# Designing a nanobody for a greasy strip between charges

Our target is a bacterial protein of the PF07103 family, and the site is chemically mixed. Strands offer acidic E24 and D26 close to the greasy side chains of L62 and L231, with basic R51 and K232 nearby. Loops add K46, Y47 and S49, then acidic E63 and D84. A binder has to satisfy these charges without wasting the greasy surface among them.

The target sequence is: MNHFERIVDRYGGWKLWDRLDFVEFDFQHLGGPLPLLKGLGRTFGKYGSVRVFPKKFVAEFLEYPVPGKKIVFQNGKVGIFNSDDDPNTFKIRNYRESFLGLRKYRRWSSLDASYFFGYAVTQYLSVPFILREYTVREVELADGGLHIDAKFPQYLHTHCEKQSYRFDKEGLLVRNDYTADIVGPWAKGAHFTTLFQEIDGLPIPTKRNVFVRLGGFATPIPVLSAILKPLKVHFR

The binder is a nanobody, numbered here sequentially along its chain. It starts as: DVQLQESGGGLVQAGGSLRLSCAASGSVSKFTRMGWWRQAPGKEREFVARILINGNTYLADSVKGRFTISIDSAENTLALQMNRLKPEDTAVYYCFAQDVKRYWGQGTQVTVSS

Structure prediction before any mutation:
């Protein structure tokens, strides 16, 4: 069994992935300079939770922006629906285009935030499983961990095309490096995951901290912090 | 299928208190969220309060500080403690619970006289 397959086994294996329908998270905290500058502060995630369907590339921000509504991210589309609706029609086909040019420097609407965090949480829950398809390089680390360089196709909505992932010797993700393209070409981050909780065989980090990155160096300058605690894992 | 049954409604004078309960046909611990909505005559249904399975609560501004939402694990019920009631709180109160799907109770009448 190669190192990547041991990492997948640490996350419950391919059998878990094949059965996984959704994970619902309590979005307890969002802080740091980026959310503040974008006007998100205490209002984002205030009322409810986010339900993530990684195999469908769907995230539902429940009871957001207000009770009785939900915002749905689906394959780069974003829309506001009533809580009981089955989403079937989106007015904006490629929401990423909303960040072109000077638009990327404006404060974020609830739809902007839901696009950003929608693709983010969808991919976070898909790692390590999707890396089987998108890994271009693996490096064994001296401490027993694994470094993965990945290249994502343009049709997959994520932070940027080229990202890297560092797994510790126990197989848990500890660092994800990327550029947050919709924020700006300068928005290079080192994203650390900690405080894993295991639920139904799936280890889920509950704390995420992003720092400014210079090349491979993670500076102590914060960008974003978040606490997302799992409420439920649902299998098909 | 999940069935929800509200109880504890009634008539109370302004300033008084009521405690609503919602019983589920299965364990309340299976729902990621439970809560209460209300509907006054001729008005749209409005949010009152909800509790997540992890205990996090949220209450509408109009009831914050007066209402408390909780889960009673021993009785397997959702509760809404309503204090310092106002005539504006008069409505049918509906319990809801959600796992994969969202379920609603039939409602219980709360009437606050002035």
């Amino acid at each position: 069994m190669n190192h990547f397959e041991r990492i997948v086994d640490r996350y419950g294996g391919w059998k878990l992935w094949d059965r996984l329908d959704f994970v619902e998270f309590d979005f307890q905290h969002l802080g740091g300079p980026l959310p503040l500058l974008k006007g998100l502060g205490r209002t984002f995630g205030k009322y409810g939770s986010v339900r993530v369907f990684p195999k469908k590339f769907v995230a539902e921000f429940l009871e957001y922006p207000v009770p009785g509504k939900k915002i749905v991210f689906q394959n780069g589309k974003v829309g506001i629906f009533n809580s009981d609706d089955d989403p079937n029609t989106f007015k904006i086909r490629n929401y990423r285009e909303s960040f072109l040019g000077l638009r990327k420097y404006r404060r974020w609407s609830s739809l902007d935030a839901s696009y950003f965090f929608g693709y983010a949480v969808t991919q976070y829950l898909s790692v390590p499983f999707i890396l089987r398809e998108y890994t271009v390089r693996e490096v064994e680390l001296a401490d027993g961990g694994l470094h993965i360089d990945a290249k994502f196709p343009q049709y997959l909505h994520t932070h940027c095309e080229k990202q890297s992932y560092r797994f510790d010797k126990e197989g848990l993700l500890v660092r994800n490096d990327y550029t947050a393209d919709i924020v700006g070409p300068w928005a290079k981050g080192a994203h650390f995951t900690t405080l894993f909780q295991e639920i139904d065989g799936l280890p889920i980090p509950t704390k995420r901290n992003v720092f400014v990155r210079l090349g491979g160096f993670a500076t102590p300058i914060p960008v974003l912090s978040a606490i997302l605690k799992p409420l439920k894992v649902h299998f098909r | 299928d999940v069935q929800l049954q509200e109880s504890g409604g009634g008539l109370v004078q302004a300033g008084g208190s009521l405690r609503l309960s919602c019983a589920a046909s299965g364990s309340v611990s299976k729902f990621t969220r439970m809560g209460w909505w209300r509907q006054a005559p001729g008005k749209e249904r409005e949010f009152v309060a909800r509790i997540l399975i992890n205990g996090n609560t949220y209450l509408a501004d109009s009831v914050k500080g007066r209402f408390t939402i909780s889960i009673d694990s021993a009785e397997n019920t959702l509760a809404l403690q309503m204090n310092r009631l106002k005539p504006e709180d008069t409505a049918v109160y509906y319990c809801f619970a959600q796992d994969v799907k969202r379920y609603w109770g039939q409602g219980t009448q709360v009437t606050v006289s002035s």

In the starting model, the binder's R33 pairs with the target's E24, and its R102 with E63 and D84. The binder's L52 and I53 cover L231, while N54 and N56 hydrogen-bond to D26. R50 reaches the backbone of the target's Y47. All the effects described here come from computer-predicted structures, judged at the modelled interface, and none has been measured.

## Step 1: T32D and I53S

We make two mutations in the binder, T to D at position 32 and I to S at position 53. Together they are predicted to be strongly damaging, and the current lead stays. In the lead, T32 hydrogen-bonds to the target's E24 and rests against K232, while I53 covers L231. With both changed, the model no longer settles on a trustworthy placement. An acid at 32 would probably be repelled by E24, but the pair alone can't tell us which mutation does the harm.

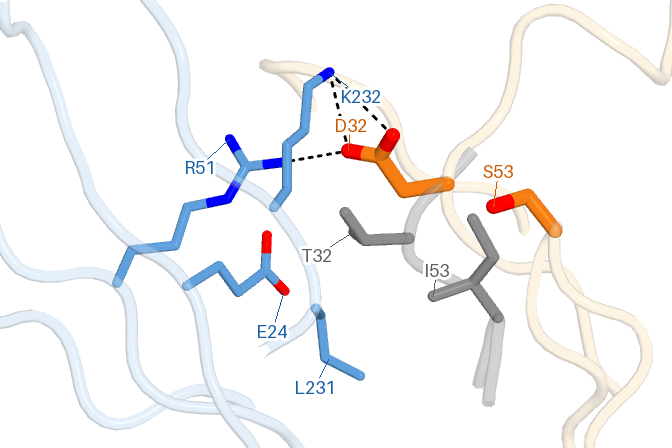
T32D and I53S in the binder, near target residues E24, L231 and K232; the old side chains are gray, the new ones orange and the target's residues blue. These views use one predicted model apiece and draw its polar contacts as dashes; some don't hold up in repeat predictions, and the text doesn't count them.

## Step 2: R33Y, N54Y and Q98H

Three mutations come next: R to Y at position 33, N to Y at 54 and Q to H at 98. The modelled interface deteriorates, so none is kept. R33 gives up its salt bridge with E24 and its hydrogen bond to S49, and Y33 makes only glancing contact there. Y54 still covers L231 but loses the hydrogen bond to D26. H98 does gain hydrogen bonds to E24 and R51. Perhaps these don't repay the lost polar contacts, since tyrosine can't replace arginine's charge, but the three effects can't be separated.

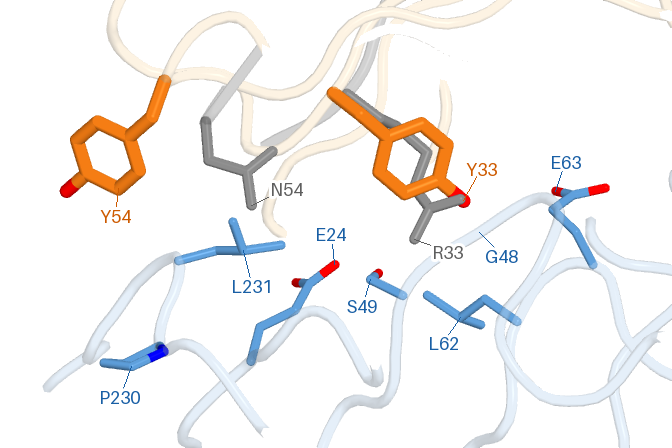
R33Y and N54Y in the binder, near target residues E24, S49, L62 and L231.

## Step 3: L52R

A single mutation this time, L to R at position 52. Predicted affinity falls sharply, and the current lead remains. L52 sits against the target's D26 and L231. With arginine there, no placement can be trusted. The acid D26 might seem to invite a positive charge, but a likely problem is that a long, charged side chain is a poor substitute for a greasy one beside L231.

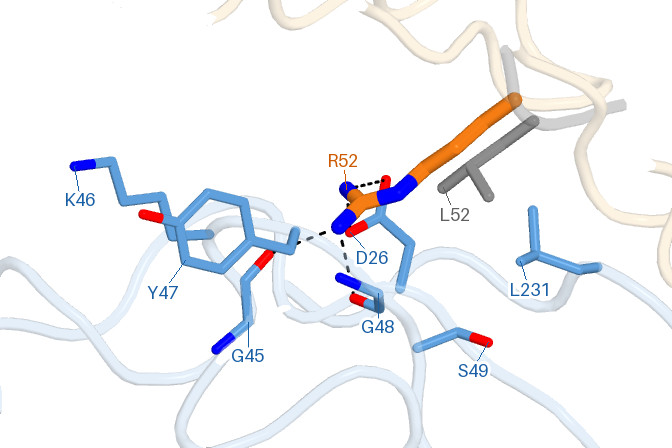
L52R in the binder, near target residues D26, S49 and L231.

## Step 4: I53S

Now I to S at position 53, on its own. It is predicted to be advantageous, and it becomes part of the current lead. The gain is not obvious from position 53 itself, where I53 covered L231 and S53 hardly meets it. Elsewhere, the binder's T32 now touches L231, its F47 meets the target's Y47, and R33 trades its salt bridge with E24 for one with E63, leaving L62. These shifts accompany the gain without clearly explaining it. The result does make T32D the likelier culprit in step 1.

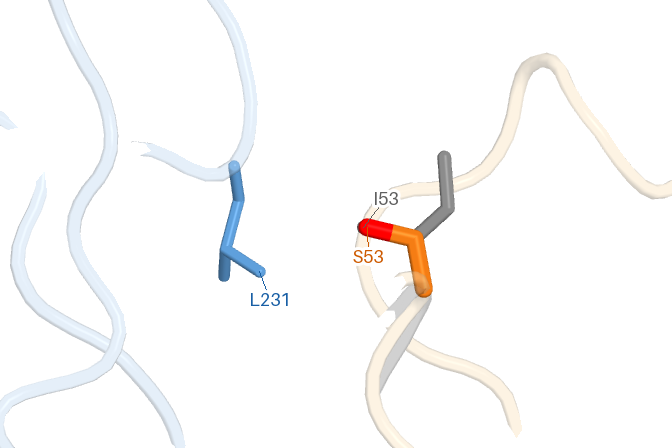
I53S in the binder, near target residue L231.

## Step 5: Y58I and V100I

Two mutations go onto the new lead, Y to I at position 58 and V to I at position 100. Predicted affinity is lower, and both are dropped. Both positions keep their main neighbors: I58 still lies on the target's K46 and Y47, and I100 on F22 and H234. The losses are elsewhere. T32 leaves L231, the binder's F47 leaves the target's Y47, and R50 loses a hydrogen bond to the backbone of K46. R33 returns to E24 and L62. The lost contacts may account for the decline, but not for which mutation causes it.

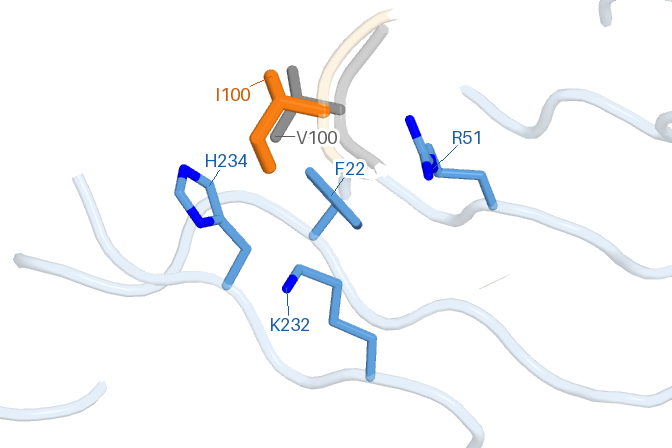
V100I in the binder, near target residues F22, R51 and H234.

## Step 6: S53R and N54D

Here S becomes R at position 53 and N becomes D at position 54. The pair is predicted to be severely damaging, and the lead is unchanged. N54 had hydrogen-bonded to the target's D26 while touching L231; S53 had done little. The altered binder has no dependable modelled placement. Putting an acid at 54 beside the acid D26 probably creates repulsion, though R53 may share the blame.

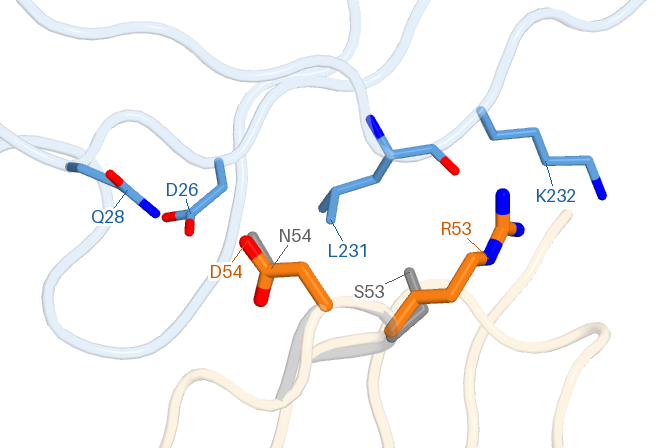
S53R and N54D in the binder, laid onto the earlier design's pose, near target residues D26, L231 and K232.

## Step 7: L52F and R102S

The next pair is L to F at position 52 and R to S at position 102. The modelled interface improves, and both mutations are carried forward. F52 keeps L52's contacts with D26 and L231 and adds the target's G48 and S49. Position 102 goes the other way: R102's salt bridges with E63 and D84 disappear, and S102 only grazes D84. The larger aromatic surface at 52 may outweigh that loss, but the pair doesn't prove it.

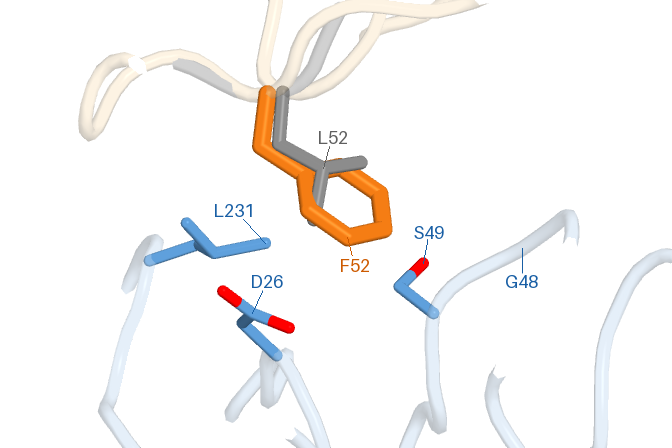
L52F in the binder, near target residues D26, G48, S49 and L231.

## Step 8: R33L, Y58G and S102R

Three mutations follow: R to L at position 33, Y to G at 58, and S back to R at 102. Predicted affinity increases, and all three join the current lead. L33 gives up the salt bridge with E63 and only brushes S49. G58 loses Y58's contacts with the target's Y47 and its hydrogen bond to K46. R102 regains its salt bridges with E63 and D84. Meanwhile the binder's D61 pairs with K46, and Q98 hydrogen-bonds to E24 and S49. The restored charge pairing is a plausible source of the gain, but the three arrive together.

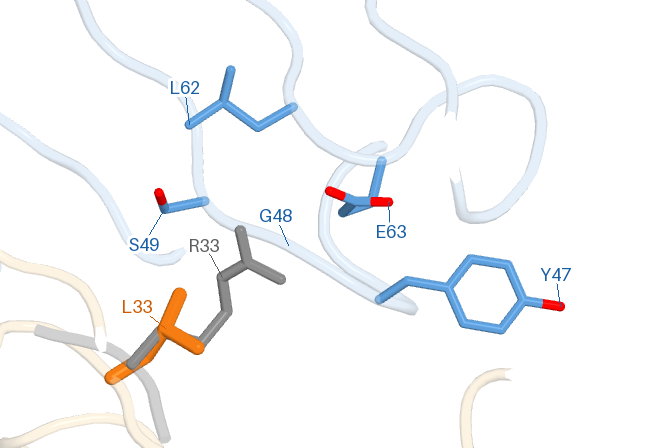
R33L in the binder, near target residues S49, L62 and E63.

## Step 9: R50S

We change only position 50, from R to S. This is predicted to be highly damaging, and the lead stands. R50's side chain hydrogen-bonds to the backbone of the target's G45 and K46 and lies on Y47. S50 instead hydrogen-bonds to E63, the whole pose shifts, and T32 loses L231 and K232. Serine is probably too short to do arginine's job here.

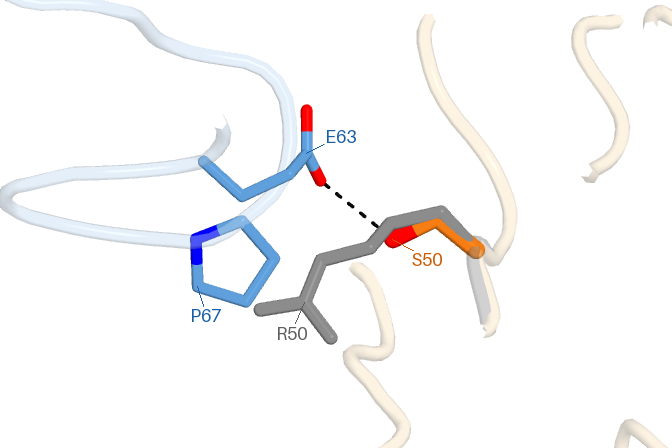
R50S, with the old binder laid onto the new pose, near target residues E63 and P67.

## Step 10: R102S

R to S at position 102 returns, this time alone. The modelled interface deteriorates badly, and R102 stays. The salt bridges with E63 and D84 vanish, as do Q98's hydrogen bonds to E24 and S49. A neutral serine can't answer two acids. That makes L52F the likelier source of the gain in step 7, although the surrounding binder has changed since then.

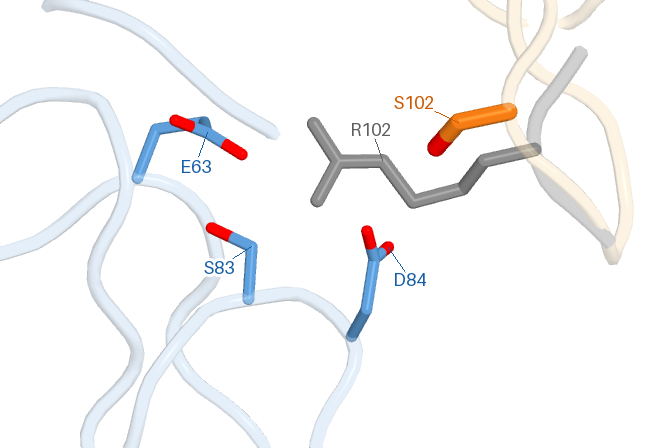
R102S in the binder, near target residues E63, S83 and D84.

## Step 11: N56L

One mutation, N to L at position 56. Predicted affinity drops steeply, and the lead is retained. N56 hydrogen-bonds to the target's D26; L56 rests on Q28 instead. Leucine's side chain can't form hydrogen bonds, so D26 probably loses a polar partner that the new greasy contact doesn't replace.

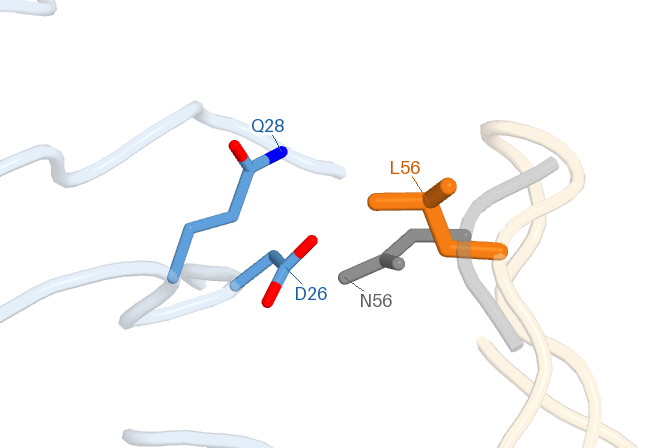
N56L in the binder, near target residues D26 and Q28.

## Step 12: N54D, N56Y and G58S

Three neighboring positions change: N to D at 54, N to Y at 56 and G to S at 58. The combination is predicted to be very damaging, and nothing is kept. N54 and N56 both hydrogen-bond to D26 in the lead, and G58 merely skims K46. Afterwards the model gives no reliable pose. D54 again sets acid against acid, a likely but unisolated cause.

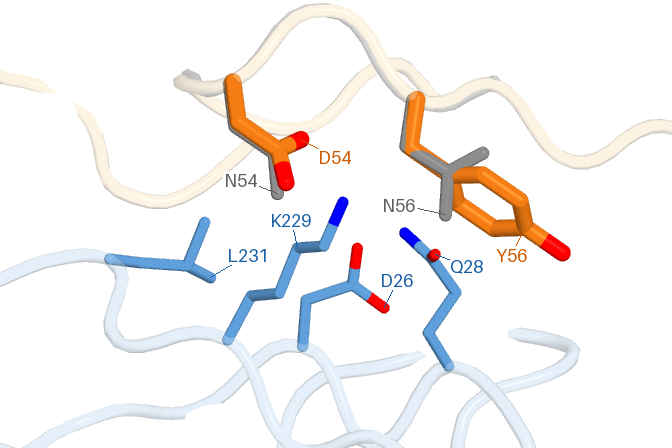
N54D and N56Y in the binder, laid onto the earlier design's pose, near target residues D26, Q28 and L231.

## Step 13: K30E, R50L and D99Y

The mutations are K to E at position 30, R to L at 50 and D to Y at 99. Predicted affinity is far lower, and the lead holds. K30 and D99 use their backbones to hydrogen-bond to K232 and R51, while R50 uses its side chain to reach the backbone of G45 and K46. The new model offers no credible placement. Leucine can't make R50's hydrogen bonds, which fits step 9, but the other two mutations may contribute.

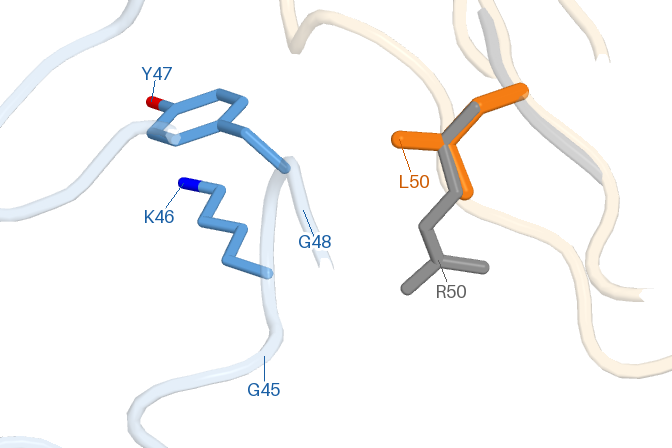
R50L in the binder, laid onto the earlier design's pose, near target residues G45, K46 and Y47.

## Step 14: L33F

L to F at position 33 is tested alone. It is predicted to be damaging, though less drastically than the last few steps, and L33 remains. F33 actually touches more, lying on the target's S49 and L62. But R50 loses its hydrogen bond to the backbone of G45, and Q98 loses the one to E24. The added bulk may disturb these polar contacts.

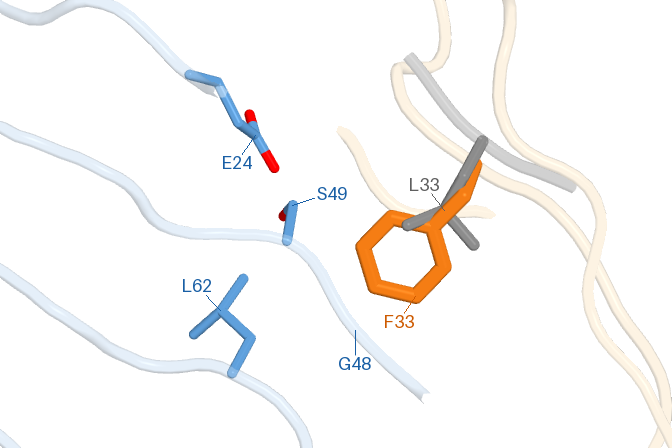
L33F in the binder, near target residues S49 and L62.

## Step 15: L33R, N56S and R102Y

Three mutations are made together: L to R at position 33, N to S at 56 and R to Y at 102. The modelled interface is much worse, and the lead is unchanged. R33 forms a salt bridge with E63, but S56 loses the hydrogen bond to D26. Y102 hydrogen-bonds to E63 without R102's salt bridges to E63 and D84. Tyrosine lacks the charge to replace them, a likely part of the loss.

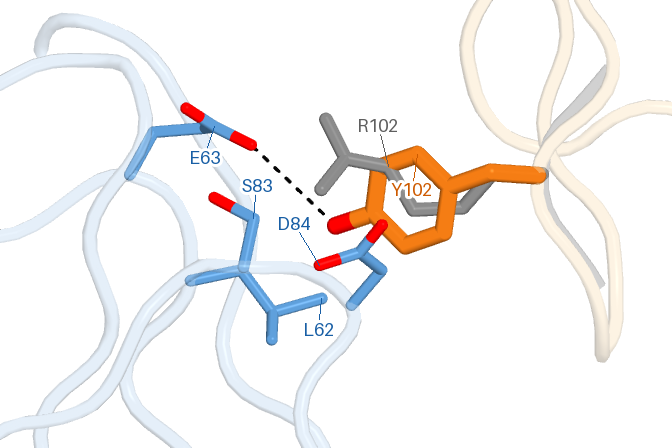
R102Y in the binder, near target residues E63, S83 and D84.

## What this target wants

The best design is therefore the lead from step 8, which differs from the start by R33L, L52F, I53S and Y58G. Its predicted affinity is far higher than the starting design's.

The final sequence is: DVQLQESGGGLVQAGGSLRLSCAASGSVSKFTLMGWWRQAPGKEREFVARIFSNGNTGLADSVKGRFTISIDSAENTLALQMNRLKPEDTAVYYCFAQDVKRYWGQGTQVTVSS

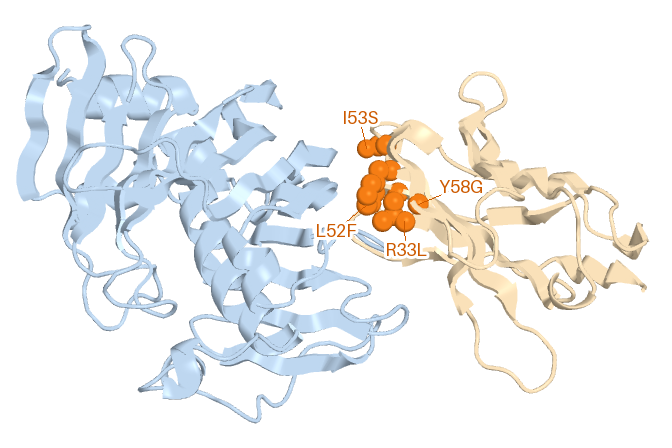
The whole final complex, with the target pale blue, the binder pale orange and the side chains that differ from the start as orange spheres.

The predictions favor a binder that matches each patch of this surface in kind. Opposite the acids E63 and D84, position 102 wants arginine; serine alone is costly there. Position 50 also wants arginine, this time to reach the backbone of the target's G45 and K46. Facing D26, positions 54 and 56 are best left as asparagine. Leucine at 56 fails by itself, while the case against an acid at 54 rests on combinations.

Beside L231, position 52 wants a greasy side chain, probably phenylalanine, and not arginine. Its neighbor 53 does better with small serine than with isoleucine, for reasons the contacts leave open. Position 32 suits threonine, and an acid near E24 looks risky.

Position 33 favors leucine over bulkier phenylalanine, though leucine's own arrival, like glycine's at 58, came in a group. The backbone contacts of K30 and D99 seem worth preserving, but neither position was tested alone. Above all, avoid placing acid against acid, and don't assume that a mutation which touches more of the target will raise the predicted affinity.